The target is an antitoxin Xre/MbcA/ParS-like toxin-binding domain-containing protein from Actinomycetes: MRWRARSAAEALGGWPGLAGVLKVSDSRLARWIEGEDSLDAENVRAIVDLEYVVARTRLLWGDDETVNLWLNGRNAFLGGARPIDAIMTRGVFPVIDALDQEMAGAFA

The starting binder is a nanobody: QLQLVESGGGLVQAGGSMRLSCAASGTIALYIMGWHRQAPGKQRELVAKILGGITEYDDSVKGRFTISRDNTKNTVYLQMNSLKVEDTAVYYCAAYDVTRVRETYWGQGTQVTVSS

Structure prediction before any mutation:
Amino acid sequence: MRWRARSAAEALGGWPGLAGVLKVSDSRLARWIEGEDSLDAENVRAIVDLEYVVARTRLLWGDDETVNLWLNGRNAFLGGARPIDAIMTRGVFPVIDALDQEMAGAFA
Amino acid sequence: QLQLVESGGGLVQAGGSMRLSCAASGTIALYIMGWHRQAPGKQRELVAKILGGITEYDDSVKGRFTISRDNTKNTVYLQMNSLKVEDTAVYYCAAYDVTRVRETYWGQGTQVTVSS
């Protein structure tokens, strides 16, 4: 689990970026990483979902800065939501679908 | 405004090869880049598009044309092999913004003429 959190954090601006997305304090995230605290099941699930999308988009772009830019940009296929926020509220499928729709709709 | 400039077009014999280049005025990382072509008297048609490492091709060019990109040079390429007379067209580079404005930016075009 900690390797998934590290992988996601690297694309999100480090541990502070991950903590912000999870809406937990930096100190609570640090204690969880050290085994001194726990995250609820929803935050654990969110880490898995974040890492899945980060890994998928890394394969596409090969550059964490570009991945981060896409995750934080408003997306019309998500009703104007940022992909990063949609992962947290809607899960991975709508976000991957948004990427596929971008490709399918380009130059249509 | 992203500006796109095509180069590399010209006259080539059927069966030959040619590579088109498209230089962009800024980063292309978050654009879907594409090549279109317009033959005389015909509508402009999509030839190929690329987002990161994902490519799609029109059936008429599959196996003969390859789109690629170099983000460090902000440049997109179209390698055209086994050229046919029906590939004769003006080839346009295009960029589609996947994040914000949903706008398409076009280059000026470069003529490709395939002689038999």

The target's site combines helical residues, including Leu60, Trp61, Trp70 and Glu102 to Gly105, with loop residues such as Arg74 to Phe77, Ala106 and Phe107. Numbering runs sequentially along each chain, without an antibody scheme. All structures and binding changes here are computational predictions, not observations. Each step mutates the running best, and only improvements carry forward.

## Step 1: K49R

Q: In the binder's CDR2, Lys49 hydrogen-bonds to the backbone of target Met103, Ala104 and Ala106 and lies against Met103 and Phe107. What does arginine do here?

A: Predicted binding is weaker, with no reliable placement of the binder. Arginine keeps the charge, but its broader tip may fit this backbone poorly.

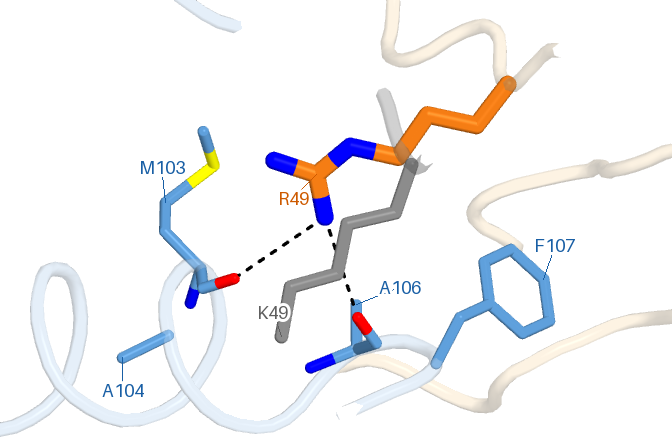
K49R, with the old side chain gray, the new one orange, and target Met103, Ala104, Ala106 and Phe107 blue. In every panel, a dashed line is a polar contact in that particular model; the discussion ignores those that don't recur across predictions.

## Step 2: I50L

Q: Ile50 in CDR2 only grazes target Met103. How does leucine compare?

A: Predicted affinity is about the same. Leucine also grazes Met103, so shape probably matters little here.

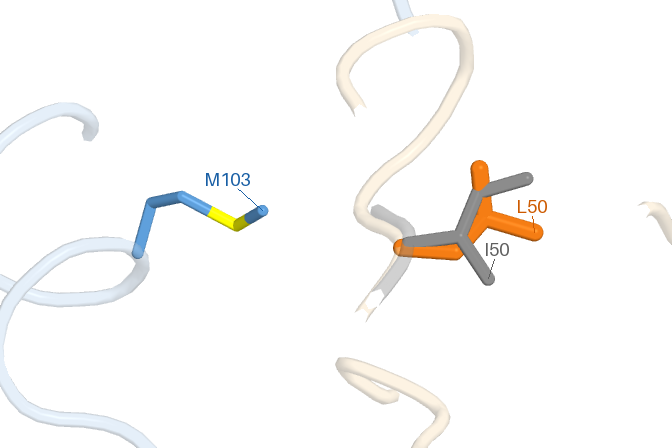
I50L beside target Met103.

## Step 3: V98Y

Q: Val98 in CDR3 rests against target Glu102. What happens with tyrosine?

A: The result is a predicted loss. The binding geometry becomes uncertain, perhaps because the ring needs more room than valine.

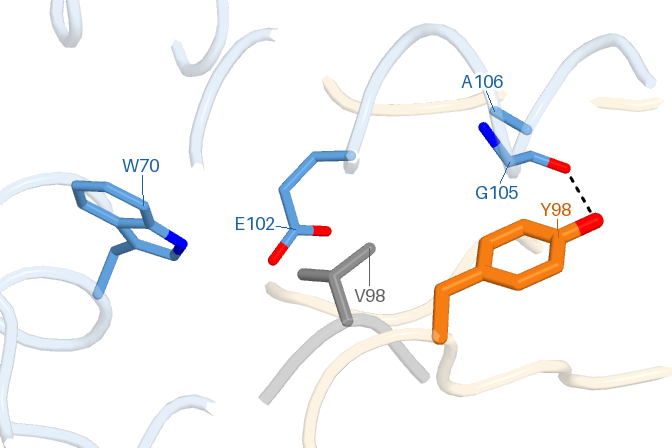
V98Y with target Trp70, Glu102, Gly105 and Ala106.

## Step 4: M33L

Q: Met33 in CDR1 brushes target Phe107. What does leucine change?

A: Predicted binding holds steady. Leucine brushes Phe107 too. Binder Lys49 loses its bond to target Ala104, and binder Arg102 its packing with target Ala76, suggesting that both contacts are dispensable.

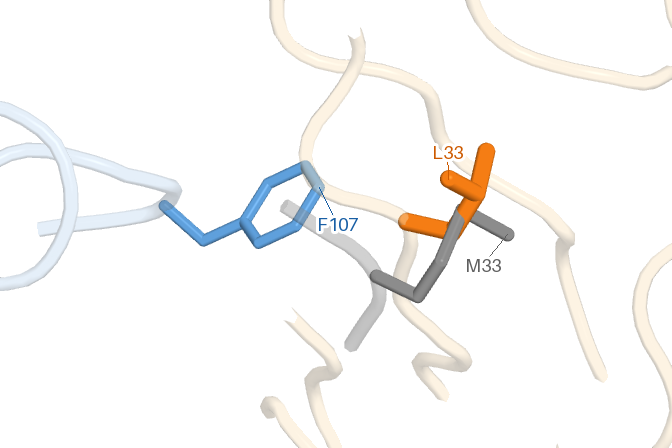
M33L beside target Phe107.

## Step 5: K49W

Q: Binder Lys49 bonds to the target backbone around Met103. What if it becomes tryptophan?

A: Predicted affinity is lower, and no dependable complex emerges. A rigid ring probably cannot reproduce the bonds of lysine's amino group.

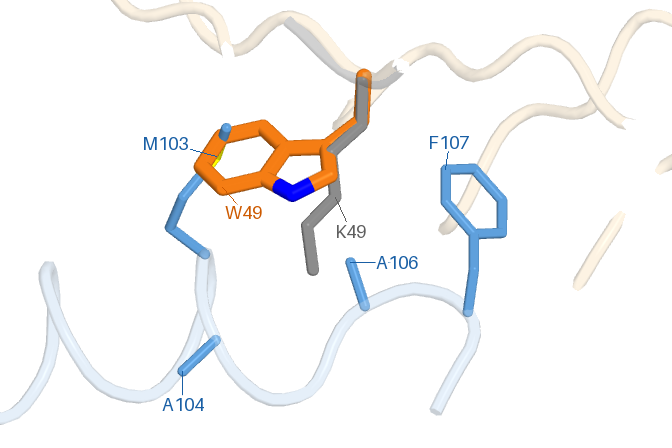
K49W overlaid on the earlier pose, with target Met103, Ala104, Ala106 and Phe107.

## Step 6: K49T

Q: How does small, polar threonine fare in place of that same backbone-bonding lysine?

A: Predicted binding weakens, and the binder's position is unresolved. Threonine can donate a hydrogen bond but is likely too short to reach.

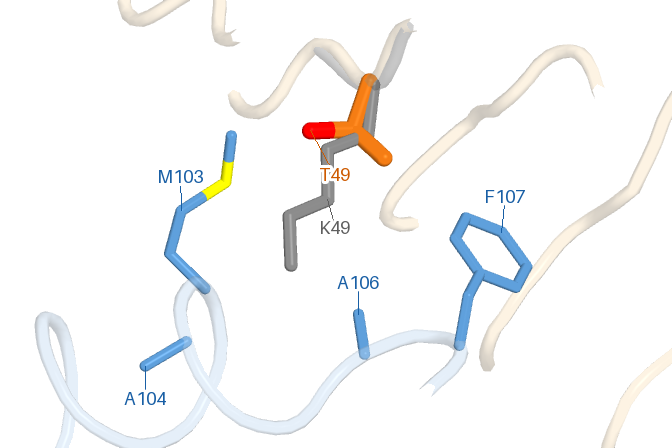
K49T overlaid on the earlier pose, with target Met103, Ala104, Ala106 and Phe107.

## Step 7: G52H

Q: Gly52 in CDR2 lightly contacts target Leu60 and Trp61. What follows from a histidine?

A: A predicted loss follows, without a trustworthy pose. The loop may need glycine's small size or backbone freedom.

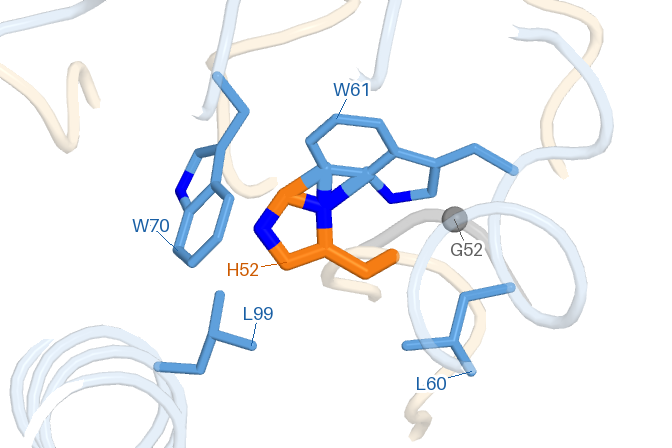
G52H with target Leu60, Trp61, Trp70 and Leu99.

## Step 8: I32Y

Q: Ile32 in CDR1 nestles among target Glu102, Met103, Ala106 and Phe107. How does tyrosine do?

A: It lowers predicted affinity and leaves the docking uncertain. This space may be closely matched to isoleucine's shape.

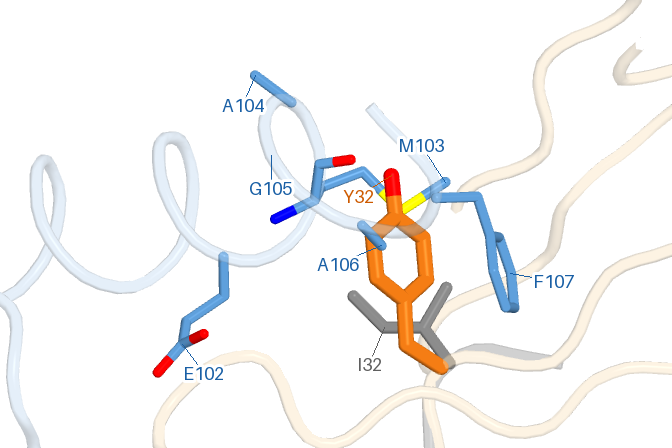
I32Y overlaid on the earlier pose, with target Glu102 through Phe107.

## Step 9: T99D

Q: Thr99 in CDR3 skims target Trp70, Arg74 and Asn75. What does aspartate bring?

A: Weaker predicted binding, with no settled arrangement. Although target Arg74 is positive, burying a negative charge here may be costly.

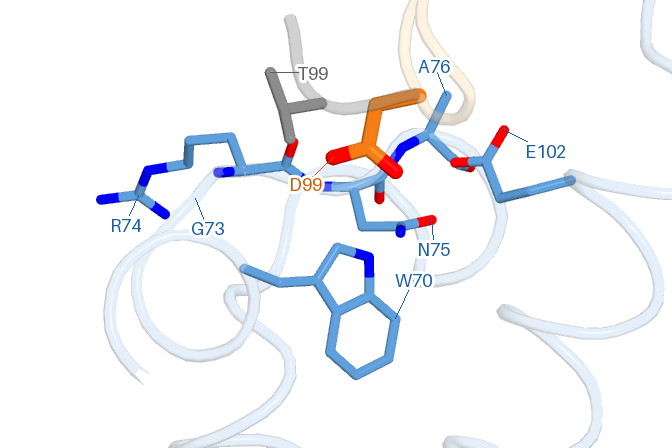
T99D overlaid on the earlier pose, with target residues including Trp70, Arg74 and Glu102.

## Step 10: L30I

Q: Leu30 in CDR1 lies against target Trp61, Thr66, Leu69 and Trp70. How does its isomer isoleucine compare?

A: Predicted affinity is essentially unchanged. Isoleucine retains only Thr66, so the contacts do not explain the result.

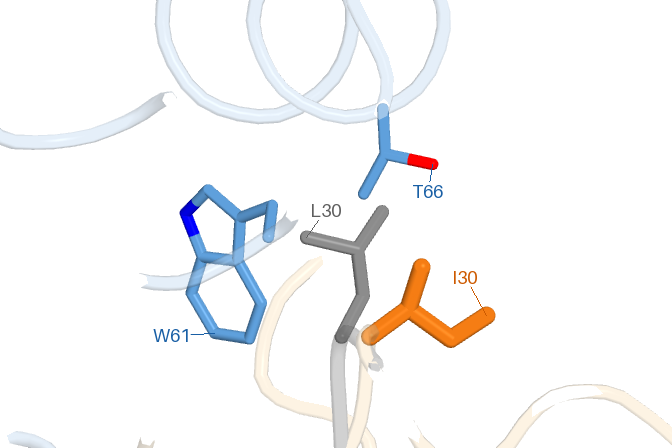
L30I, with the old binder overlaid on the new pose, near target Trp61 and Thr66.

## Step 11: K49I

Q: Binder Lys49 touches target Met103 and Phe107 besides bonding to the backbone. What does hydrophobic isoleucine do?

A: Predicted binding is weaker, with no convincing placement. All the replacements tried suggest that lysine's reach and amino tip matter together.

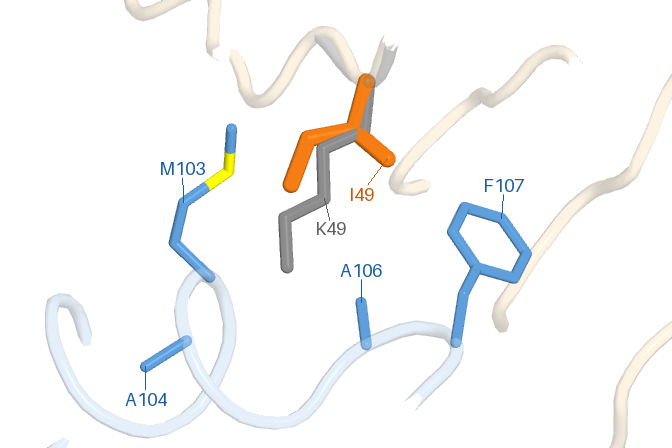
K49I overlaid on the earlier pose, with target Met103, Ala104, Ala106 and Phe107.

## Step 12: E56Q

Q: Glu56 in CDR2 leans on target Met103. What if glutamine removes its charge?

A: There is no clear predicted change. The pose shifts, bringing binder Gln56, Leu51 and Ile54 against target Phe107 while framework His36 and Leu46 leave it. These and other exchanges may cancel out.

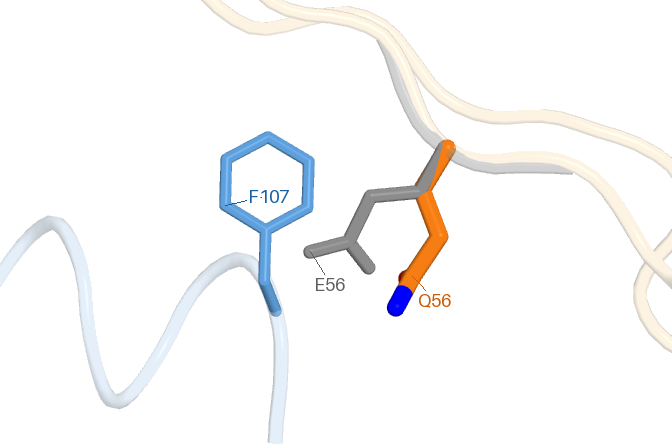
E56Q, with the old binder overlaid on the new pose, near target Phe107.

## Step 13: R100Y

Q: Arg100 in CDR3 makes marginal contact with target Arg74. How does tyrosine fare?

A: Predicted affinity is higher, and this design replaces the start as the running best. Tyr100 lies against target Arg74 and Gly80 and forms a backbone-to-backbone hydrogen bond with Arg74. Removing repulsion between positive charges may let the loop settle closer.

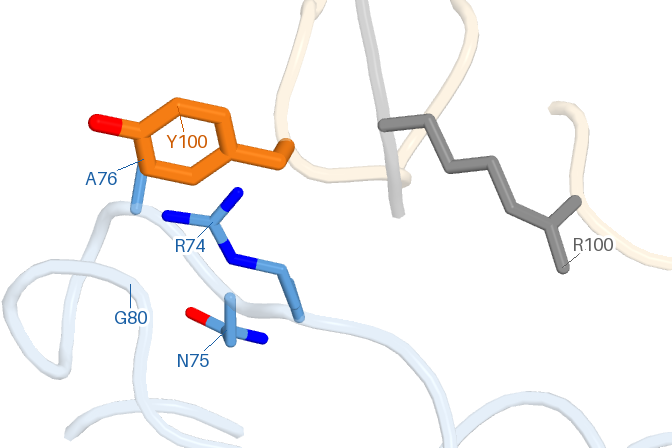
R100Y with target Arg74, Asn75, Ala76 and Gly80.

## Step 14: L51Q

Q: With R100Y in place, Leu51 in CDR2 contacts target Leu60, Trp61, Glu102 and Met103. What does glutamine do?

A: The predicted gain is large, and the mutation joins the running best. Gln51 keeps those neighbours except Glu102. New backbone hydrogen bonds link binder Gly52 to target Leu60 and binder Val98 to target Ala76, although some contacts go, including binder Arg102's bond to target Asn75. Glutamine may help indirectly, by letting both loops seat better.

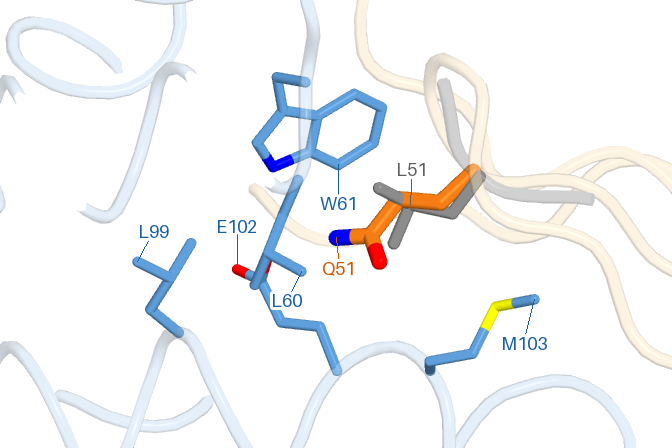
L51Q with target Leu60, Trp61, Leu99, Glu102 and Met103.

## Step 15: I32L

Q: Binder Ile32 now touches target Trp61, Glu102, Met103 and Ala106. What happens with leucine?

A: Predicted binding is far weaker, and the pose becomes unreliable. Together with the tyrosine result, this suggests that isoleucine's particular shape matters beyond its hydrophobicity.

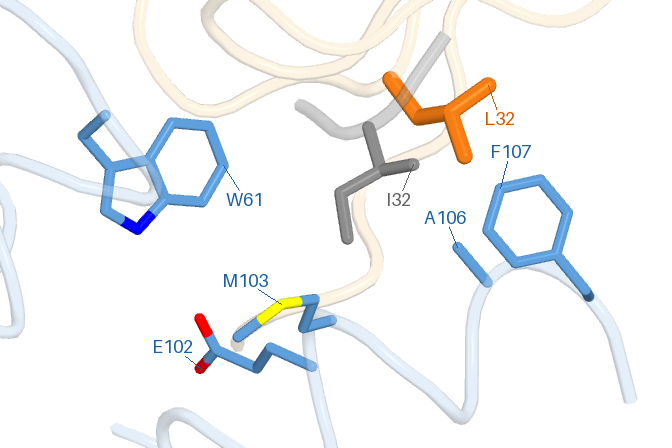
I32L with target Trp61, Glu102, Met103, Ala106 and Phe107.

## Step 16: Y100T

Q: Binder Tyr100 bonds to target Arg74, backbone to backbone. What does threonine change?

A: It brings a large predicted loss. Thr100 only grazes target Arg74 and Ala76, and the backbone bond to Ala76 moves from binder Val98 to Thr99. Tyrosine may position the loop in a way that neither threonine nor arginine does.

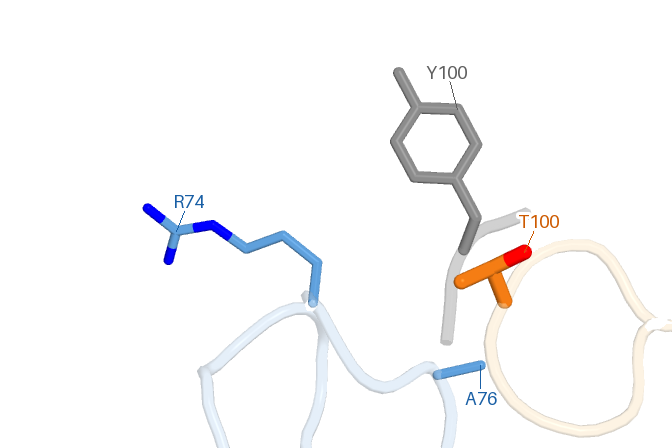
Y100T with target Arg74 and Ala76.

## Step 17: T99I

Q: Binder Thr99 now brushes target Arg74, Asn75 and Ala76. How does isoleucine compare?

A: Predicted affinity is lower. Ile99 presses against target Gly73 and Arg74 and takes over binder Val98's backbone bond to target Ala76. Like aspartate, it may disturb a loop arrangement that suits small, neutral threonine.

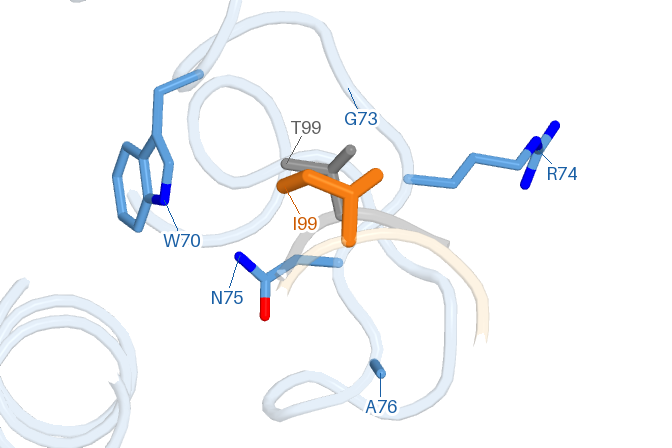
T99I with target Trp70 and Gly73 through Ala76.

## What the predictions favor

The best design carries L51Q/R100Y and has far stronger predicted binding than the start: QLQLVESGGGLVQAGGSMRLSCAASGTIALYIMGWHRQAPGKQRELVAKIQGGITEYDDSVKGRFTISRDNTKNTVYLQMNSLKVEDTAVYYCAAYDVTYVRETYWGQGTQVTVSS

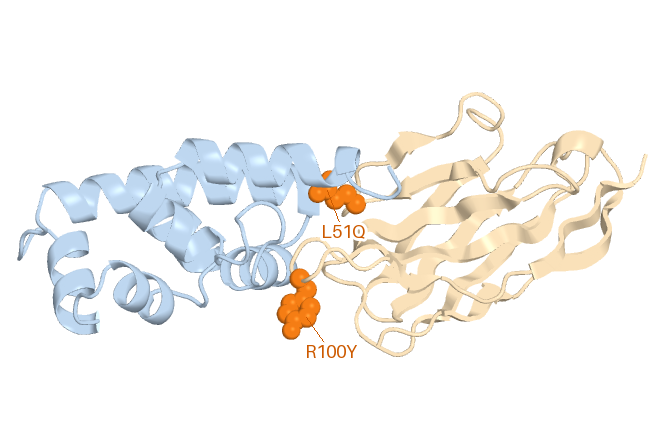
The final complex, with the target pale blue, the binder pale orange and the L51Q/R100Y side chains as orange spheres.

Around target Met103 to Phe107, the predictions favor lysine at binder position 49 to bond with the backbone, and isoleucine at 32 for a close fit. Binder His36, Leu46, Ala94, Tyr96 and Thr104 surround target Phe107, though no step tests them.

Near target Leu60 and Trp61, they favor glutamine at binder position 51 and glycine at 52. Along target Arg74 to Ala76, they favor binder Val98, Thr99 and an aromatic Tyr100. In both regions, side chains seem to matter partly by positioning backbone hydrogen bonds.

Binder positions 30, 33, 50 and 56 accept the conservative mutations tried, without predicted gain. The predictions argue against replacing binder Lys49 or Ile32, even with close relatives, adding bulk at 52 or 98, placing aspartate or isoleucine at 99, and using arginine or threonine at 100.